# Substitutions in a minibinder against Cu-Zn superoxide dismutase

The target was superoxide dismutase [Cu-Zn] from Pseudomonadota.

Target sequence: MSRSVFAAALTVALFSATPSFAEDAAQPVMAKATLINTDGEEAGMATLTQGPSGVLIHVKVEGLTPGKHGLHLHAHGVCEPHEGFKTAKGHVGKVPGGHGLLNPEGPEPGDIPNIFVGADGVGEMEAFTSLVSLVEGPNNLLDDDGSTFIIHENADDHLTQPIGGAGARVACGVIEAD

Starting binder sequence: QYYGGRPLSDENIKEIADQAIDEEDFYRIVKKLAKDEEDFRRYLRRYFLKYFPGGEELLKRYLQ

The two are predicted to dock like this:
Amino acid sequence: MSRSVFAAALTVALFSATPSFAEDAAQPVMAKATLINTDGEEAGMATLTQGPSGVLIHVKVEGLTPGKHGLHLHAHGVCEPHEGFKTAKGHVGKVPGGHGLLNPEGPEPGDIPNIFVGADGVGEMEAFTSLVSLVEGPNNLLDDDGSTFIIHENADDHLTQPIGGAGARVACGVIEAD
Amino acid sequence: QYYGGRPLSDENIKEIADQAIDEEDFYRIVKKLAKDEEDFRRYLRRYFLKYFPGGEELLKRYLQ
């Protein structure tokens, strides 16, 4: 009775004791946004990765005019092209007079470097910001109101109020947990 | 560009109105950029109803 039970219990115990730590340590918190233009057509993709000290952002776009385009994080997770993306509201962490990466009274947490678009209408950039997060805390991009990426028609000069002279919103993407 | 001590032009005010989320946002930006209280009140009296028609009651509140 005891010897046959001993062999079966030993086999089951060996399989259930195997640790799985590699799966638990594998992935940082990530988010993504599919960008749409003012016609509602796909215009690019953004990915966001939570690092220990901030968020790493990668953006790729297509079908935009050549040159620099302002790129900002907006505080409302809605992209409605028929309203010119105005329902995405203002910048994350908006402060009157606080716009700009070069502004002594700024930056706003949603301020990001420009994206450069080549002659083929394609642009790609990588940037880091310590002013927002994908986790609990101030300026959480995945809060109940959500957040968006907004691309503007013109360059952001990083100083002029309220948006660096960047002009109309030409692409928008809702930031979603991945 | 810092606007401290410089008058806001018609073009500056138009850009602020175009980019503001709403009337309160416009109010707060103009208040921050105006040199002093006299200029701030002058900008609101001249421009607020131009860009936010129907906002007369809100304008009265802001000018108190």

Nothing here was measured: every structure and every effect on binding is a computed prediction.

## Binder helix 2 and the approach to it

Trial 1, R28L, was predicted to leave binding about the same as that of the starting design, which remained the reference. On binder helix 2, R28 had rested against target P96, and leucine did likewise, although binder I21 lost its contact with target K94. The arginine's charge therefore seemed to add little.

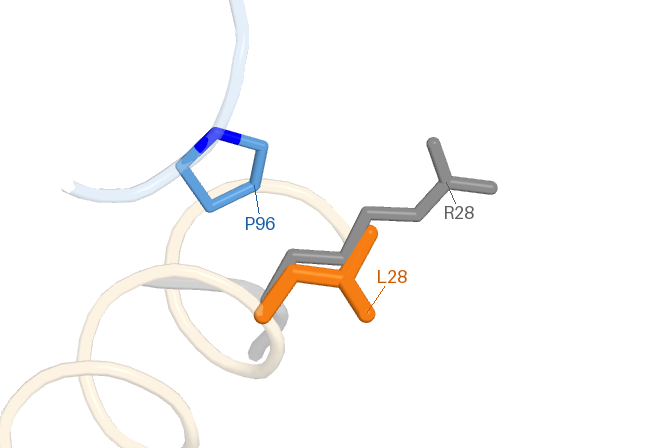
R28L beside target P96, with the old side chain in gray, the new one in orange and target residues in blue. The close-ups each come from a single predicted structure, whose polar contacts are dashed; the text follows the consensus of the predictions, so the two can differ.

In trial 2, K32F was predicted to diminish binding. Binder K32, a turn further along helix 2, had lain against target P96 and formed a salt bridge with target E105. The variant could not be placed reliably on the target, so its contacts were unknown. A bulky aromatic ring may have suited this spot less well than a flexible polar chain.

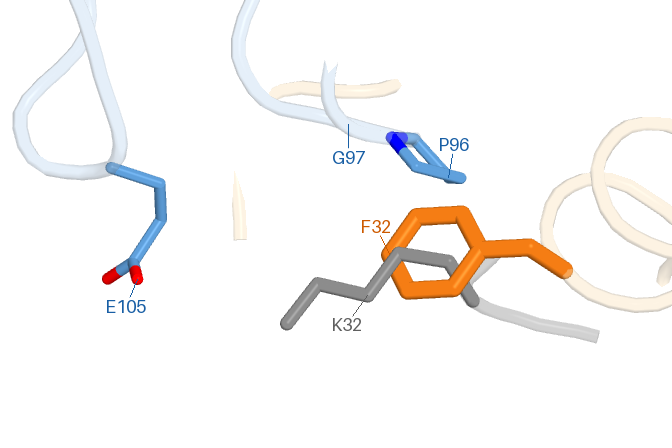
K32F with target P96, G97 and E105.

Trial 3 combined Q1V+I21Q and was predicted to diminish binding. Q1, at the binder's N-terminus, had made no lasting target contact, while I21, in the loop before helix 2, had leaned on target G90 and K94. No dependable model of the complex emerged. Position 21 was the likelier cause, given its location, but neither substitution was tested alone.

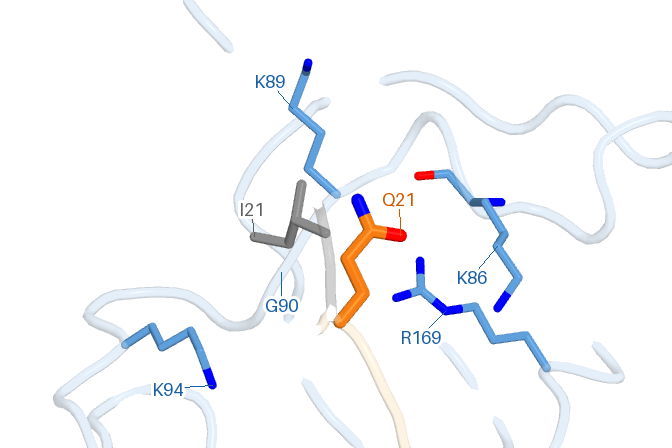
I21Q among target K86, K89, G90, K94 and R169.

Diminished binding was predicted for D25S in trial 4. Binder D25, on helix 2, had lain alongside target K94 and paired with its positive charge. The variant's placement was uncertain. One plausible reading was that the short, neutral serine removed the only acidic partner that lysine had in this reference.

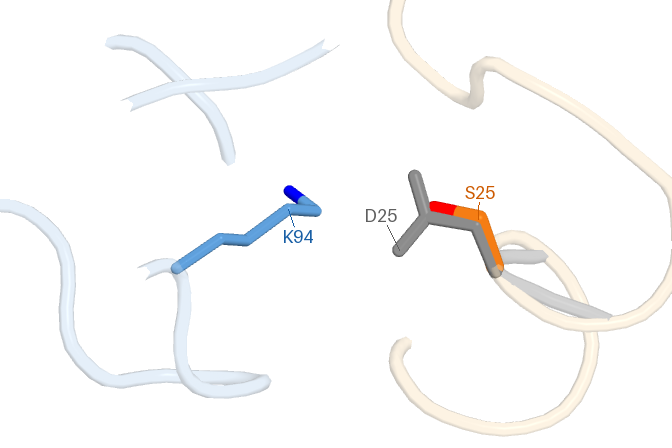
D25S near target K94, with the variant laid onto the reference pose.

## Around the target's P96 and P162 loops

Q19F, in trial 5, was predicted to diminish binding. On binder helix 1, Q19 had sat against target P162 and I163. Those nonpolar neighbours might have seemed suitable for phenylalanine, yet the variant found no convincing docked arrangement. The rigid ring may have been too large for the space.

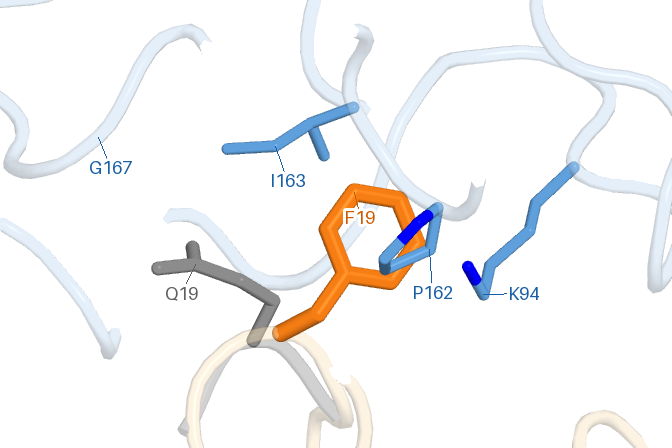
Q19F overlaid on the reference pose, with target K94, P162, I163 and G167.

Trial 6 introduced I29Y, which was predicted to boost binding greatly. From binder helix 2, I29 had reached only target P96. Tyrosine packed against target K94, P96 and P162, and hydrogen-bonded to K94 and the backbone of V95. Its long ring and polar tip probably helped by spanning two target loops.

Elsewhere, binder E15 gained contacts with target I163 and G165 and a hydrogen bond to the G167 backbone. Binder I21 lost touch with target G90, as did binder R28 with target P96. The I29Y design became the reference.

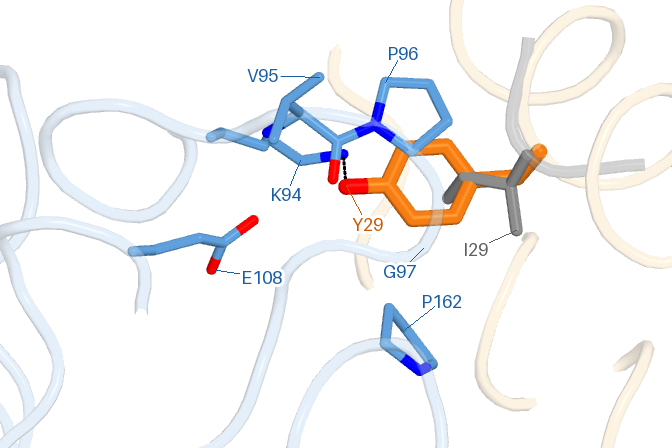
I29Y with target K94, V95, P96, G97, E108 and P162.

In trial 7, L33K was predicted to diminish binding sharply. Binder L33, on helix 2, had packed against target Q161, whereas the lysine variant gave no trustworthy pose. Placing a charge where a nonpolar side chain had fitted against the target may have been costly.

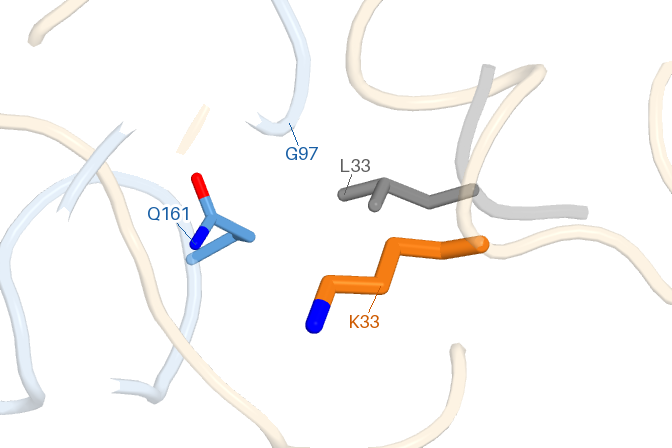
L33K superimposed on the reference pose, beside target G97 and Q161.

A boost in binding was predicted for N12Q in trial 8. At this position on binder helix 1, both asparagine and glutamine hydrogen-bonded to the backbone of target Q161. The differences lay further along the helix. Binder Q19 left target P162, met target G90 and K94, and formed a hydrogen bond to the H91 backbone, while binder E15 gave up target G165 and G167. The extra methylene may have let the helix settle differently while keeping its anchor. N12Q joined I29Y in the reference.

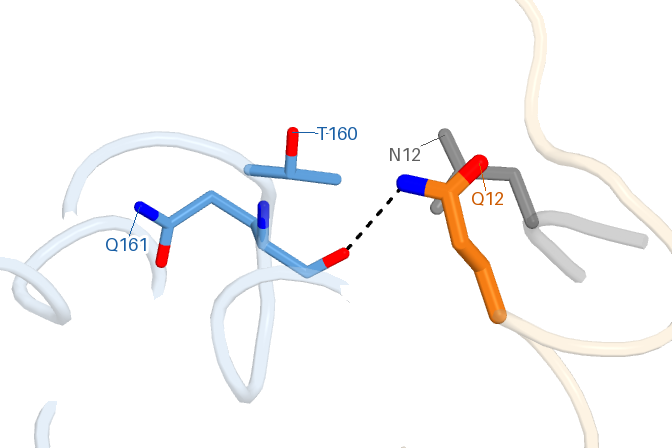
N12Q next to target T160 and Q161.

## Target K94 and its surroundings

Trial 9, E11Q+I21D, was predicted to boost binding. Position 11 on binder helix 1 only grazed target G167, before and after. In the binder loop, I21 had by now kept just a faint contact with target K94, and aspartate turned this into a salt bridge. Binder Q19 also gained packing against target I163. A second acid beside the lysine offered the most obvious explanation, though the two substitutions were never separated. Both were carried into the reference.

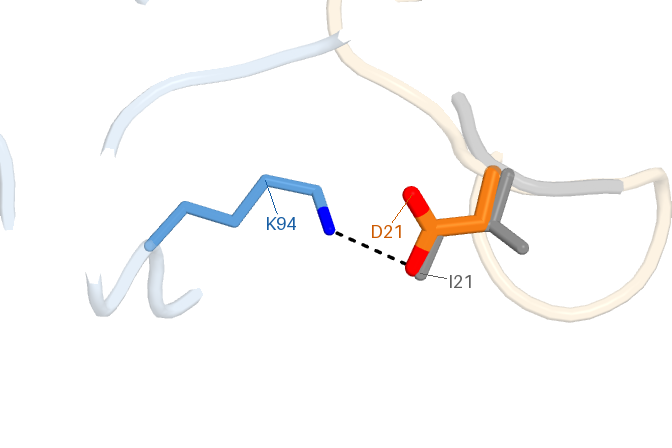
I21D beside target K94.

With D25N in trial 10, predicted binding stayed about level, and the reference was kept. The salt bridge from binder position 25 to target K94 dwindled to a slight touch, and binder Y29 lost contact with target V95. Meanwhile, binder Q19 gained a hydrogen bond to target H91, and binder D21 reached target K89 and the G90 backbone. D21 may have covered for the missing charge, as it could not have done for D25S, though asparagine also preserved aspartate's shape better than serine had.

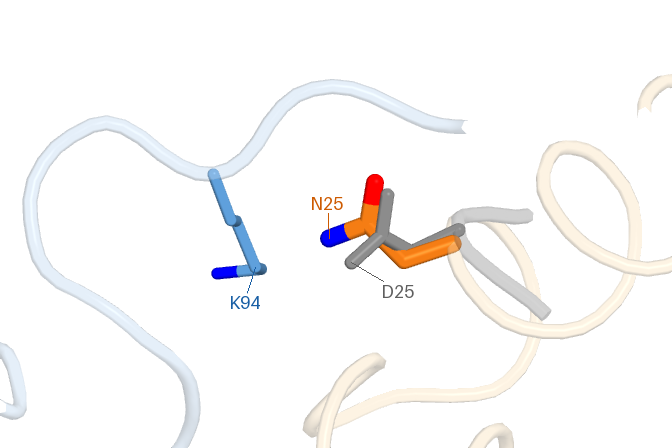
D25N and target K94.

Trial 11 paired Q19E+L33I and was predicted to diminish binding. Binder Q19 had nestled among target G90, H91, P162 and I163. Glutamate kept the hydrogen bond to the target H91 backbone and added polar contacts, including a salt bridge with target R169, but no longer packed against H91 or P162. Binder I33 merely brushed target G97 and Q161, where leucine had packed against Q161. Binder Y29 and K32 also lost target V95 and G97, respectively. Poorer packing may have outweighed the new bonds, but neither substitution could be singled out.

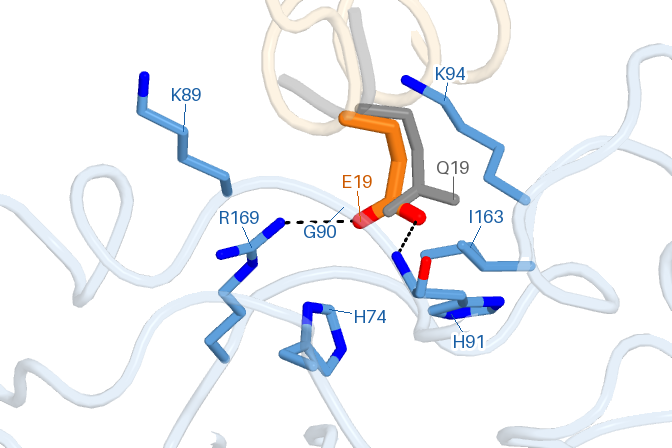
Q19E among target H74, K89, G90, H91, K94, I163 and R169.

For D21F+L33F, trial 12, the prediction was greatly diminished binding. Binder F21 traded the salt bridge with target K94 for packing against target A75 and K89, with a hydrogen bond from its own backbone to K89. Binder F33 lay against target G97 as well as Q161, and binder Q19 gained a backbone hydrogen bond with target G90. Binder Y29 and K32 again lost target V95 and G97. The added aromatic surface apparently did not make up for what it displaced.

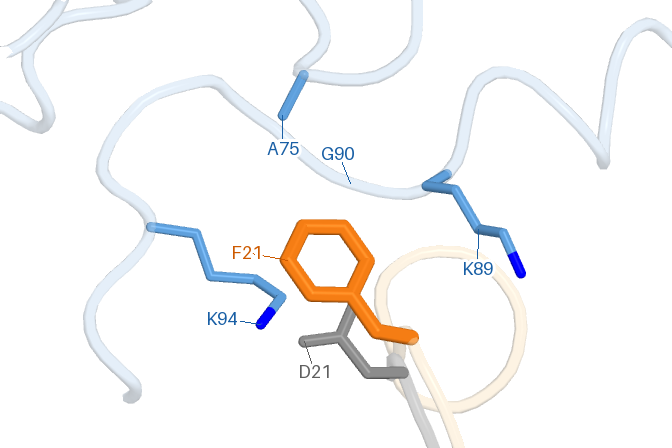
D21F with target A75, K89, G90 and K94.

## The binder's flanks and the target's Q161 loop

Trial 13 reversed a charge with K32E, and binding was predicted to change little. Glutamate stayed against target P96 but lost target G97 and the salt bridge to E105. Binder R28 returned to target P96, close to the like charge of K94, and binder Y29 lost target P162. The salt bridge thus appeared dispensable, making its loss a doubtful explanation for the K32F result. The reference kept K32.

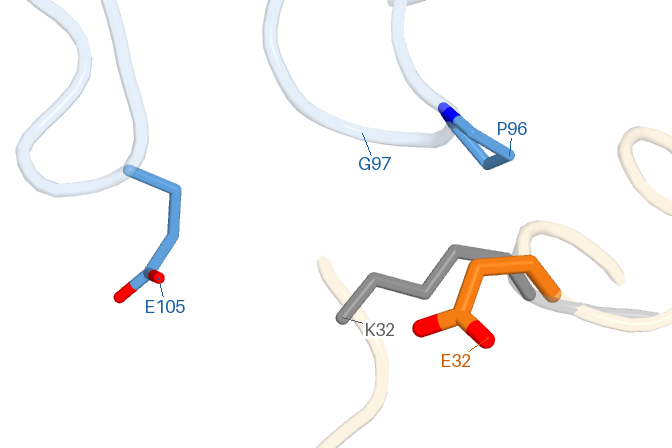
K32E near target P96, G97 and E105.

Y62F, in trial 14, was predicted to diminish binding severely. On binder helix 4, Y62 had made no consistent target contact. The variant docked in a different pose, with F62 just skimming target G165. Direct contacts did not explain the result; the hydroxyl may have supported the binder's own fold.

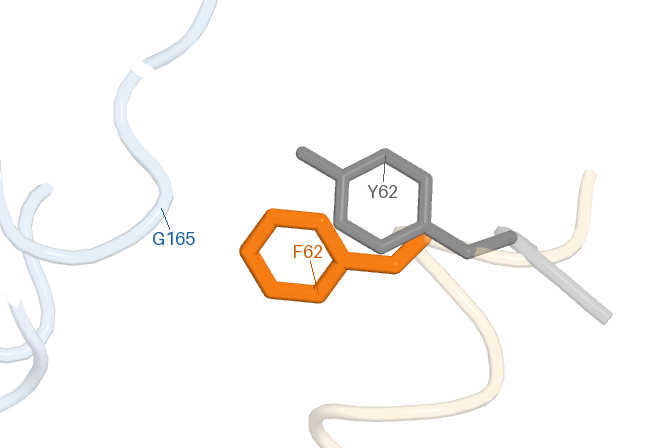
Y62F near target G165, with the reference binder laid onto the variant's pose.

Trial 15 tested L33F alone, which was predicted to diminish binding. The ring kept leucine's contact with target Q161 and reached target G97, while binder K32 lost its own contact with G97. Leucine's size and shape seemed the better fit. Since D21F+L33F had fared much worse against the same reference, D21F probably carried an additional cost.

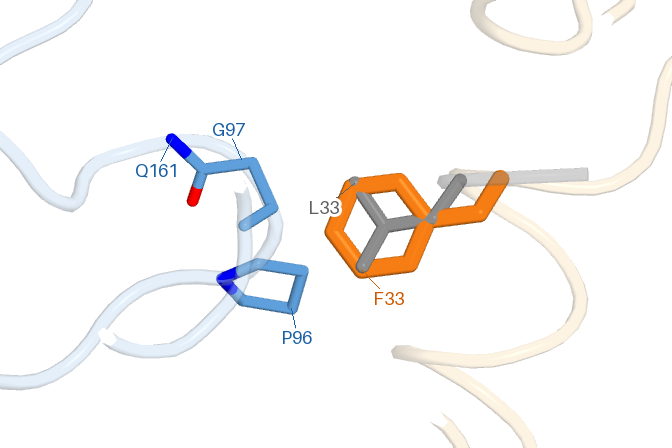
L33F with target P96, G97 and Q161.

No appreciable change in binding was predicted for Y3H in trial 16. Y3, in the binder's N-terminal loop, had rested on target Q161, whereas histidine made no persistent target contact. That packing seemed to contribute little, and the reference stayed as it was.

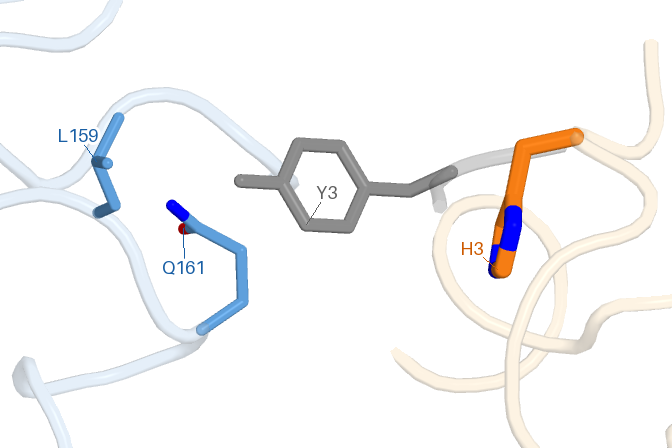
Y3H beside target L159 and Q161.

In trial 17, E15I was predicted to diminish binding. On binder helix 1, glutamate had covered target P162 and I163, but isoleucine reached only P162. Binder Q12 lost its hydrogen bond to the target Q161 backbone, and binder I16 and Q19 lost packing against target P162 and G90, respectively. New hydrogen bonds from binder Y3, Q19 and D21 to target Q161, R169 and G90, in that order, apparently did not compensate. The branched side chain may have disturbed the seating of the helix.

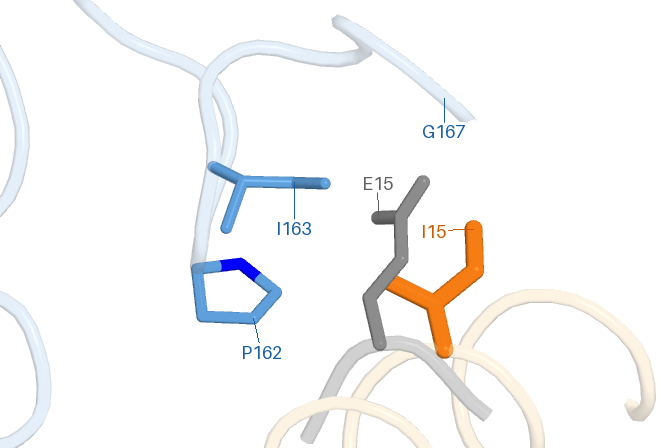
E15I with target P162, I163 and G167.

## The whole interface

The best design overall was the reference from trial 9, carrying E11Q+N12Q+I21D+I29Y. Together, these substitutions were predicted to boost binding greatly over the start, and the interface was modelled with confidence.

Final binder sequence: QYYGGRPLSDQQIKEIADQADDEEDFYRYVKKLAKDEEDFRRYLRRYFLKYFPGGEELLKRYLQ

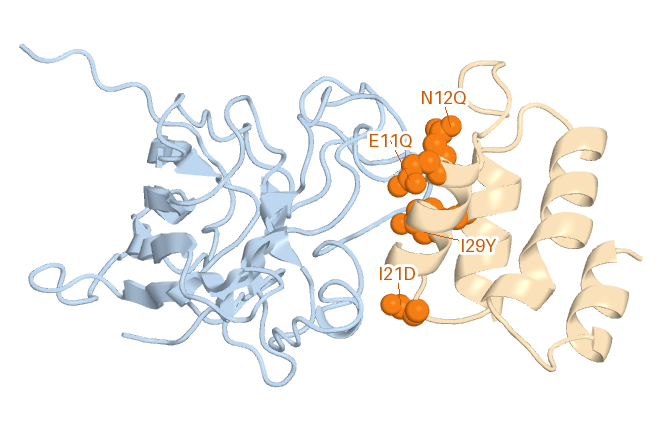
The final complex, with the target in pale blue, the binder in pale orange and the side chains of E11Q+N12Q+I21D+I29Y as orange spheres.

The predictions favored a binder that engaged two target loops at once, one around K94 and P96 and the other around Q161 and P162. Tyrosine at binder position 29 gave the largest gain and, in the final model, lay across target V95, P96 and P162. On binder helix 1, glutamines at 12 and 19 supplied hydrogen bonds to the backbones of target Q161 and H91, while E15 and I16 packed against target P162. Binder aspartates at 21 and 25 paired with target K94, although asparagine was tolerated at 25 with D21 present. Leucine was the preferred side chain at binder position 33, against target Q161.

Binder positions 3 and 28 accepted the substitutions tried, and 32 accepted either charge. The predictions disfavored phenylalanine at binder positions 19, 32, 33 and probably 21, along with lysine at 33, isoleucine at 15 and, in the starting design, serine at 25. They also favored keeping binder Y62, even though it had no steady contact with the target.